# Side-chain requirements at a minibinder interface with a DUF2249 protein

The target was a DUF2249 domain-containing protein from Hyphomicrobiales: MTTQPLEPLDVRTIPPVVRHATIFGIMERLSPGDAFRIVNDHDPAPLRRQIEARYPGAYSWDYIVQGPEIWQVEIGRNEAGDDGHAADCGGHDEGHSCTCGH

The starting design was an 86-residue minibinder: SPQYIGGAIVLPIAEIRSRTGKEEIKAALVIIPAKSEREAYRKLRRLARWLRRRGYYKVVVVFIIHDPRNRILAVLLYFFRPRPPQ

This is the structural model for those sequences.
């Protein structure tokens, strides 16, 4: 029994000027329970901090590969009934399609 | 590696894991070198037709960023097709 790996977004190939917009564009359109993966040549910890600051508790972050040369992370949108309500709209601005307000 | 489709450069396609598993969902950043907007949209239409031939019934444009200095369009696409029933 084999499970096909999830094809990741290779951040290294994204032009820097659109890198942030690309990652957040995909992330913000995830439905609850959906996920995608990214690949980078260093720990994307700053991105993790940005996600947590902007959308507290709304996304999951799971290291699949932890370097030293290749870093792969899975970013998932938490289920609507999980944790999105605990941090709803507290202290962050009105995101694009942010679902502040329950 | 990038794919070249109808004059557009499609950067690595990310697969979205769908909780239900009923749809295949992918996202791609598309770089379209073009001398004019008309040429860029023609290339985008060719890409859309290529996706439709592969069964992608729904294509969503998440953003379009024009870079006229470098004569390119950067487009983030989300595209969907049903998975066959098991």
């Amino acid at each position: 029994m084999t499970t096909q790996p999830l094809e990741p977004l290779d951040v290294r190939t994204i032009p820097p000027v659109v890198r942030h917009a690309t990652i957040f564009g995909i992330m913000e359109r995830l439905s609850p329970g959906d996920a995608f993966r990214i690949v980078n040549d260093h720990d994307p910890a700053p991105l993790r901090r940005q996600i947590e600051a902007r959308y507290p508790g709304a996304y999951s972050w799971d290291y699949i590969v932890q370097g030293p040369e290749i870093w792969q992370v899975e970013i998932g949108r938490n289920e609507a009934g999980d944790d999105g309500h605990a941090a709803d709209c507290g202290g962050h601005d009105e995101g694009h399609s942010c679902t502040c307000g329950h | 590696s990038p794919q070249y489709i109808g004059g557009a450069i499609v950067l690595p396609i990310a697969e979205i894991r769908s909780r239900t598993g009923k749809e295949e969902i992918k996202a791609a950043l598309v770089i379209i070198p073009a001398k004019s907007e008309r040429e860029a949209y023609r290339k985008l239409r060719r890409l859309a037709r290529w996706l439709r031939r592969r069964g992608y019934y729904k294509v969503v444009v998440v953003f379009i960023i024009h870079d006229p200095r470098n004569r390119i369009l950067a487009v983030l696409l989300y595209f969907f097709r049903p998975r066959p029933p098991q």

In the starting model, binder strand 3 ran alongside target Leu6, Glu7 and Ala35, while strands 4 to 6 covered the target helix spanning Ala21 to Arg29. Just before that helix lay a hydrophobic target loop carrying Pro15, Val17 and Val18.

All structures and binding outcomes were computed predictions, and none was measured. Each variant was compared with the reference, meaning the best design up to that point.

## Strand 3 and the hydrophobic loop

The variant p.Ile16Val/p.Arg19Glu altered binder Ile16, which lay against target Leu30 and Phe36, and binder Arg19, which touched target Gly33, hydrogen-bonded through its backbone to Asp34 and formed a salt bridge with Glu79. Computed binding went down sharply, and the binder could not be placed reliably. Charge repulsion near target Glu79 and a smaller hydrophobic side chain at position 16 may both have contributed.

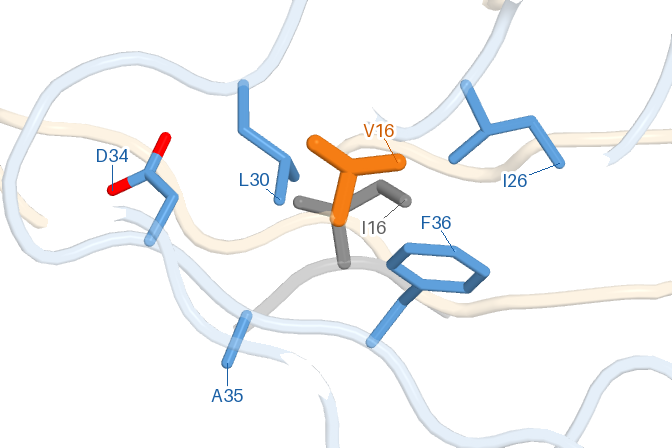
The p.Ile16Val mutation laid onto the reference pose near target Ile26, Leu30 and Phe36, with the old side chain gray, the new one orange and target residues blue. In every panel, a dashed line is a polar contact in that particular model; a bond that most other predictions lack is treated as absent in the text.

In p.Ala74Tyr, an aromatic ring replaced a strand 6 methyl group that only grazed target Val18. The mutation was predicted to stabilize the complex greatly, and this variant became the reference. The tyrosine lay across target Pro15, Val17 and Val18, and binder Leu29 also gained contact with Val18. The broad ring probably covered a hydrophobic surface that alanine could scarcely reach.

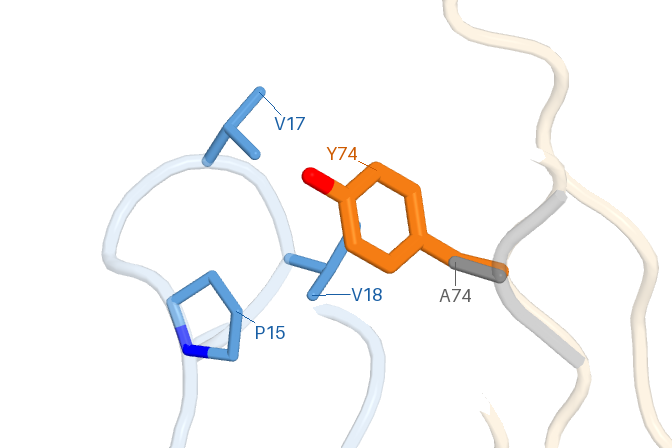
The p.Ala74Tyr mutation beside target Pro15, Val17 and Val18.

## The helix face and the backbone pairing

Farther along strand 6, p.Tyr78Phe/p.Phe80Tyr moved a hydroxyl group between rings. Binder Tyr78 had rested on target Ile26 and Arg29 and hydrogen-bonded to the Ile26 backbone, whereas binder Phe80 had no lasting contact. Computed binding went up, and both mutations were carried forward. Phe78 kept the packing, while Tyr80 hydrogen-bonded to target Arg29, which now also met binder Val60. Closer engagement of that arginine may have outweighed the lost hydrogen bond, although neither mutation was tested alone.

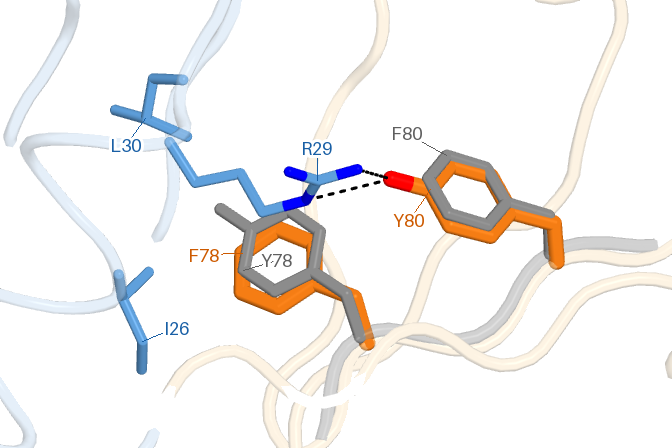
The p.Tyr78Phe/p.Phe80Tyr pair with target Ile26, Arg29 and Leu30.

The variant p.Arg17Ile/p.Phe63Leu involved separate strands. Binder Arg17 touched target Leu6, shared a backbone hydrogen bond with Ala35 and formed a salt bridge with Glu74, close to the like-charged Arg37. Binder Phe63 sat on target Ala21 and Thr22. The pair was predicted to destabilize the complex severely. Ile17 kept the backbone bond without the salt bridge, Leu63 only skimmed the helix, and packing shifted along strand 3. Loss of the ring against the helix was a plausible cause, though it was not isolated.

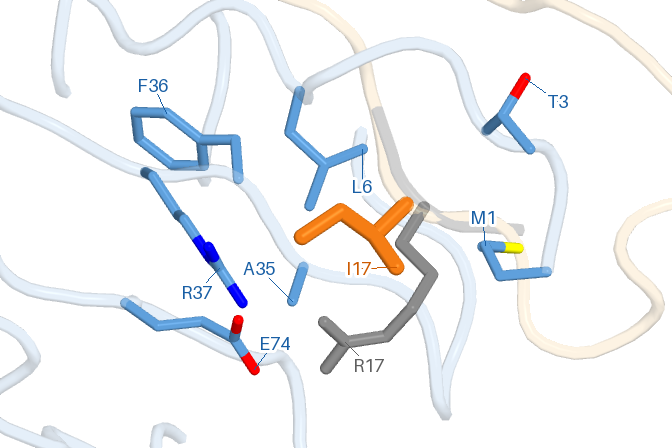
The p.Arg17Ile mutation among target residues including Leu6, Ala35, Arg37 and Glu74.

With p.Leu76Lys, lysine replaced the binder leucine facing target Thr22, Gly25 and Ile26. Computed binding fell steeply, and no dependable bound arrangement emerged. This largely nonpolar patch probably could not compensate for stripping water from a charged amino group.

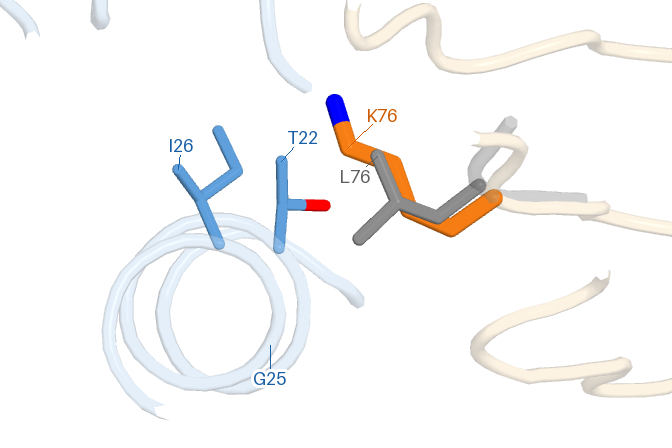
The p.Leu76Lys mutation with target Thr22, Gly25 and Ile26.

In p.Glu15Val/p.Arg17Phe, the salt-bridging binder Arg17 changed together with Glu15, which lay against target Leu6 and Glu7 and paired with the Glu7 backbone. Computed binding went down. Phe17 contacted target Leu6, Ala35 and Arg37, but Val15 made only glancing contacts and lost the backbone bond. Binder Ala14, Ile16 and Arg19 also lost interactions, suggesting that the whole strand was seated less well.

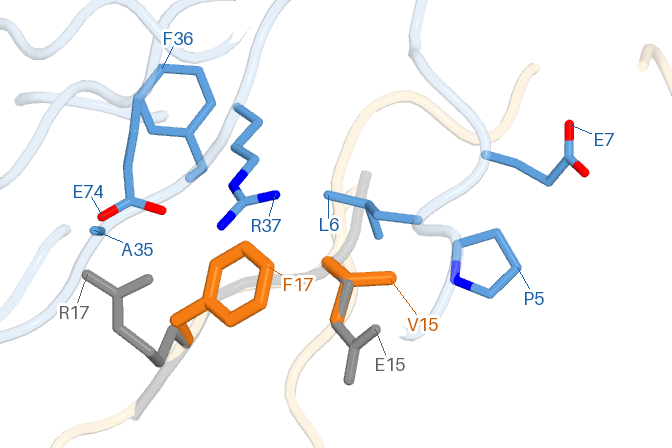
The p.Glu15Val/p.Arg17Phe pair near target Leu6, Glu7, Ala35, Arg37 and Glu74.

## Strand 6, from loop to helix

The variant p.Glu15Asp/p.Tyr74Val shortened the same binder glutamate and replaced the ring covering target Pro15, Val17 and Val18. It was predicted to destabilize the complex. Asp15 preserved the earlier contacts and added a hydrogen bond to the target Glu7 backbone. Val74, however, hardly reached target Val18, and binder Ile31 and Ile65 lost their loop contacts, making reduced loop coverage the likelier explanation.

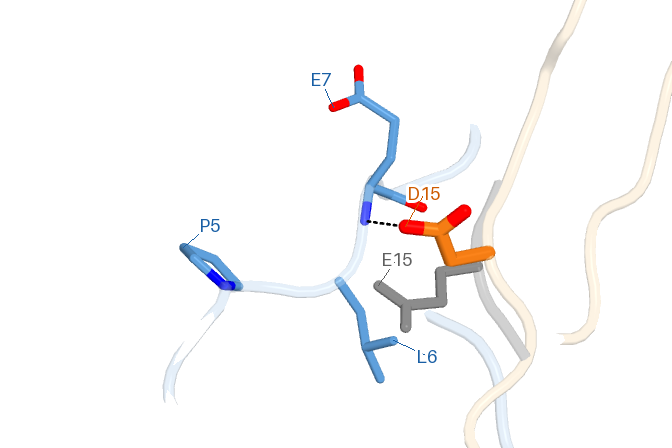
The p.Glu15Asp mutation alongside target Pro5, Leu6 and Glu7.

The single mutation p.Tyr74Leu exchanged that loop-covering ring for a branched aliphatic side chain. A large drop in computed binding followed. Leucine retained contact only with target Val18, and binder Ile31 parted from target Pro15. Hydrophobicity alone appeared insufficient here, with the reach and flat face of the ring probably mattering as well.

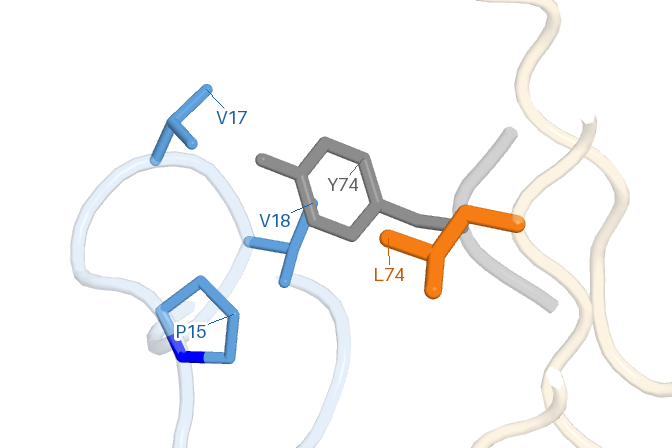
The p.Tyr74Leu mutation opposite target Pro15, Val17 and Val18.

In p.Ser18Asn/p.Leu76Ala, a binder loop serine that brushed target Asp34 changed along with the leucine on target Thr22, Gly25 and Ile26. Computed binding declined. Asn18 remained as peripheral as serine had been, while Ala76 had no persistent partner. A gap over the helix was the more likely cause.

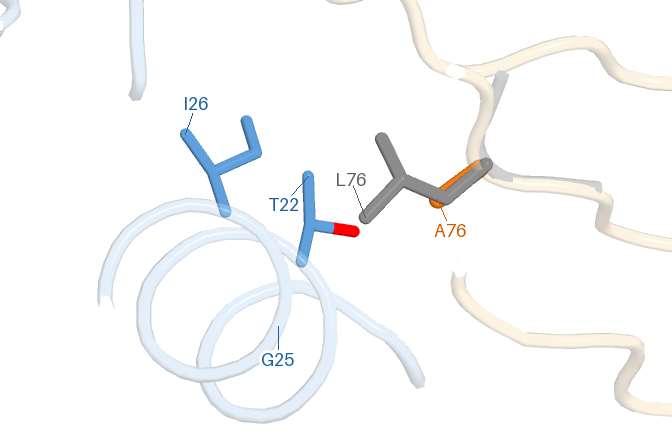
The p.Leu76Ala mutation facing target Thr22, Gly25 and Ile26.

## The rim and the central contacts

The variant p.Ile13Pro/p.Leu73Tyr altered binder Ile13, a loop residue in faint contact with target Glu7 and Pro8, and binder Leu73, which had no regular target partner. It was predicted to stabilize the complex and became the reference. Neither new residue gained an interaction, so the contacts did not explain the improvement.

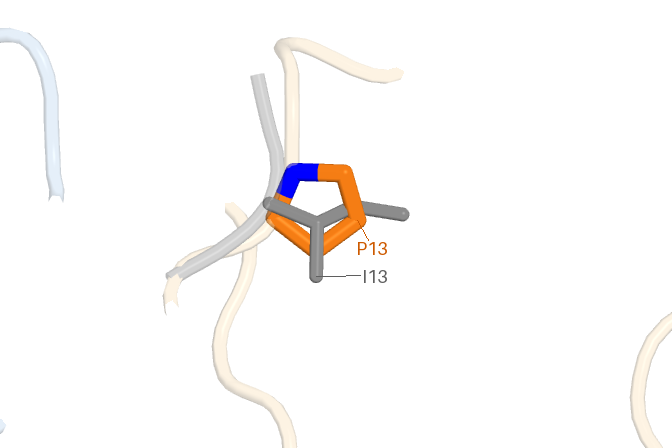
The p.Ile13Pro mutation, with no target residue near enough to be drawn.

With p.Arg17Ser, a small polar residue replaced the binder arginine lying by target Leu6, Ala35, Arg37 and Glu74. Computed binding was essentially unchanged, and the reference was retained. Serine contacted target Leu6 and Ala35 and kept the backbone bond. The salt bridge thus appeared dispensable, perhaps because repulsion from target Arg37 offset it. This also cast suspicion on the accompanying mutations at binder positions 63 and 15 in the earlier Arg17 variants.

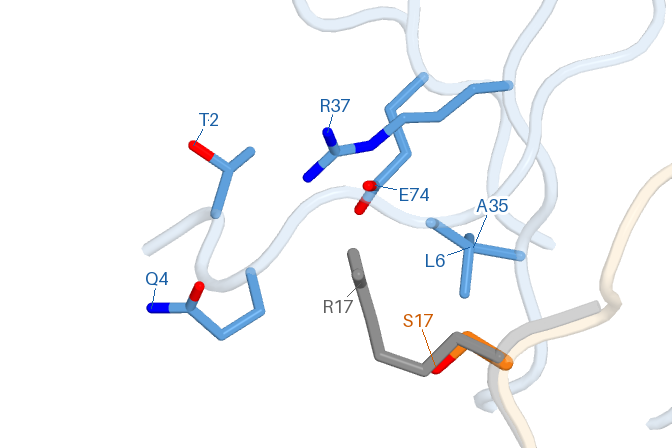
The p.Arg17Ser mutation near target Leu6, Ala35, Arg37 and Glu74.

The mutation p.Leu76Tyr enlarged the binder side chain seated on target Thr22, Gly25 and Ile26. Computed binding went down. Tyrosine still met Thr22 and Ile26 but lost Gly25, and binder Ala27 separated from target Ile26. Taken with the lysine and alanine variants, this suggested a snug site suited to a medium-sized nonpolar residue.

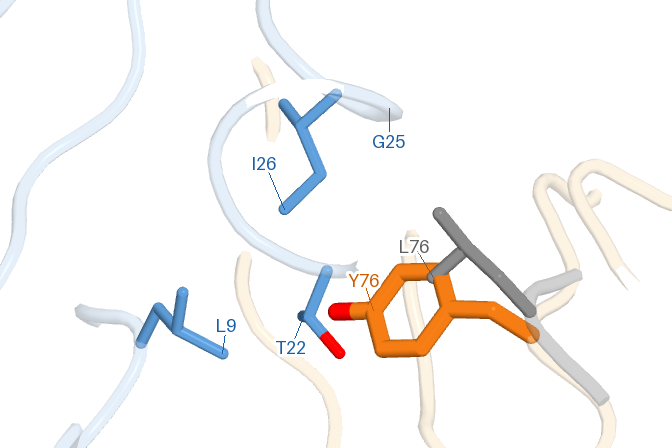
The p.Leu76Tyr mutation with target Leu9, Thr22, Gly25 and Ile26.

In p.Leu29Tyr/p.Tyr80Gln, the binder residues replaced were a leucine touching target Val18 and the tyrosine hydrogen-bonded to target Arg29. The combination was predicted to destabilize the complex. Tyr29 reached target Ile14, Pro15 and Val18, but binder Tyr74 lost its hold on Pro15 and Val17, and Gln80 found no stable partner. Competition between the rings, the missing hydrogen bond, or both could have been responsible.

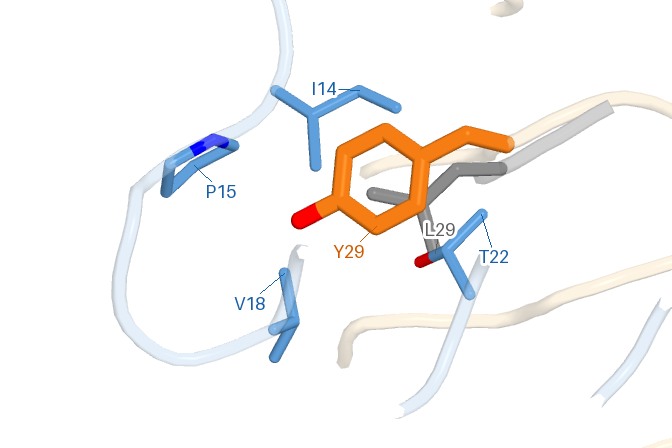
The p.Leu29Tyr mutation beside target Ile14, Pro15, Val18 and Thr22.

On binder strand 5, p.Val60Ile added a carbon to a side chain resting against target Arg29. Computed binding held level, and the mutation was not adopted. Isoleucine made the same contact, apparently gaining nothing from its extra bulk.

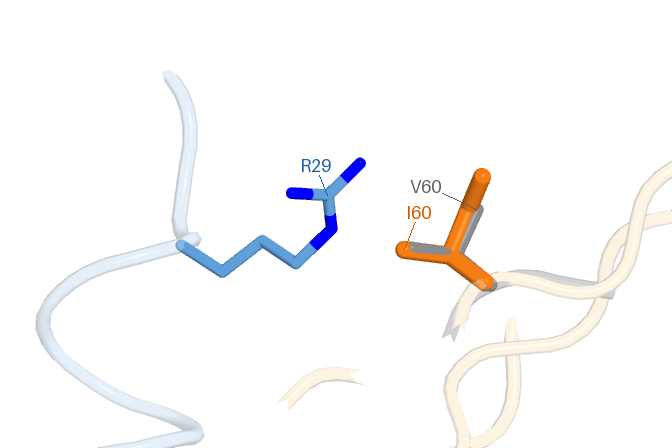
The p.Val60Ile mutation next to target Arg29.

The variant p.Leu11Ile/p.Val62Ala changed binder Leu11, loosely adjacent to target Thr13, Ile14 and Pro15, and binder Val62, which lay over target Gly25. There was no appreciable change in computed binding, so the reference stood. Ile11 stayed marginal, Ala62 only grazed target Arg29, and binder Ile65 and Leu76 lost some packing. Both mutated positions seemed to be of secondary importance.

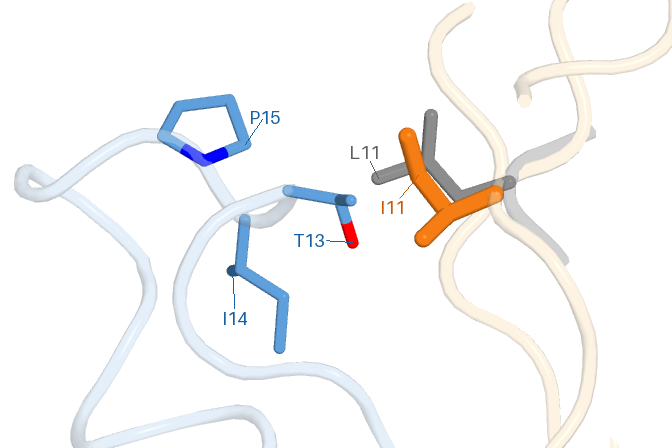
The p.Leu11Ile mutation near target Thr13, Ile14 and Pro15.

## Strand 3 and its preceding loop

In p.Ala14Trp/p.Phe78Tyr, tryptophan replaced the binder alanine touching target Leu9, and a hydroxyl returned to the ring on target Ile26 and Arg29. Computed binding decreased. Trp14 reached target Pro8, Leu9, Thr22 and Ile26, and Tyr78 regained its hydrogen bond, yet binder Ile16, Ala27 and Ile31 all lost contacts. The bulky indole may have displaced existing packing, although the hydroxyl could also have contributed.

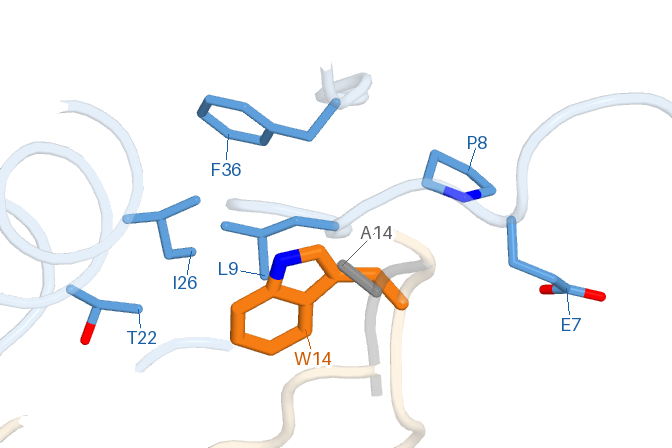
The p.Ala14Trp mutation among target residues including Pro8, Leu9, Thr22 and Ile26.

The mutation p.Pro13Met put a flexible residue in place of the binder proline at the fringe of target Glu7 and Pro8. It was predicted to be about neutral, and proline was kept. Methionine made equally faint contacts, and its tolerance argued against a need for proline's rigidity.

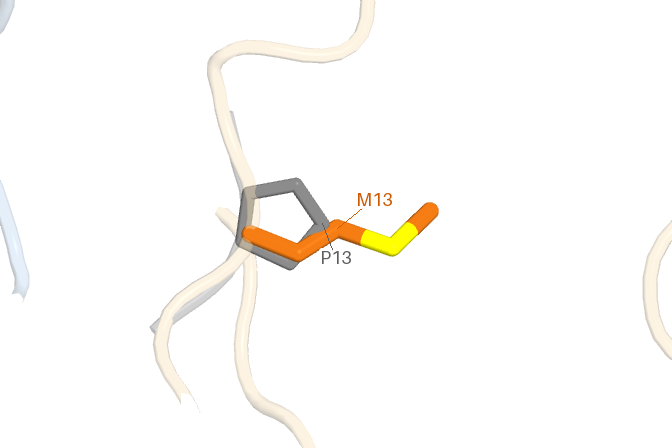
The p.Pro13Met mutation, with no target residue within drawing distance.

The variant p.Leu11Asn/p.Glu15Ile altered the binder leucine bordering target Thr13 and the glutamate running along target Leu6 and Glu7. Computed binding stayed much the same, leaving the reference in place. Asn11 hydrogen-bonded to the target Thr13 backbone, while Ile15 preserved both packing and backbone pairing. Strand alignment therefore seemed more important than charge at position 15.

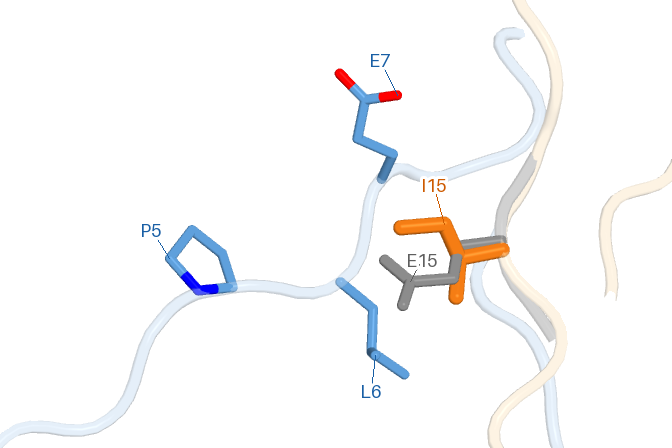
The p.Glu15Ile mutation alongside target Pro5, Leu6 and Glu7.

## The interface as a whole

The best design carried p.Ile13Pro/p.Leu73Tyr/p.Ala74Tyr/p.Tyr78Phe/p.Phe80Tyr. Its interface was confidently modelled, and its computed binding was far above that of the starting design.

Its sequence was: SPQYIGGAIVLPPAEIRSRTGKEEIKAALVIIPAKSEREAYRKLRRLARWLRRRGYYKVVVVFIIHDPRNRIYYVLLFFYRPRPPQ

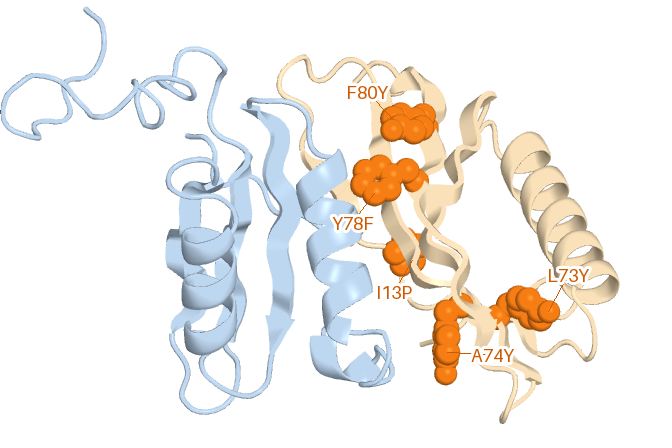
The whole final complex, with the target pale blue, the binder pale orange and side chains differing from the start shown as orange spheres.

The predictions favored a binder that covered both the hydrophobic loop and the helix of this target. The clearest preferences were for tyrosine at binder position 74, spanning target Pro15, Val17 and Val18, and leucine at 76, fitted over target Thr22, Gly25 and Ile26. Paired mutations gave less direct support to phenylalanine at 63 and to the combination of Phe78 and Tyr80 around target Arg29. Along strand 3, the favored designs kept backbone pairing with target Glu7 and Ala35 without needing charges at 15 or 17, and retained a small Ala14, a hydrophobic Ile16 and, just beyond, a positive Arg19 near target Glu79.

The predictions disfavored smaller aliphatic residues at 74 and charged, very small or bulky residues at 76. More tentatively, they argued against an acid at 19 and against large rings at 14 or 29, where new contacts came with the loss of established ones.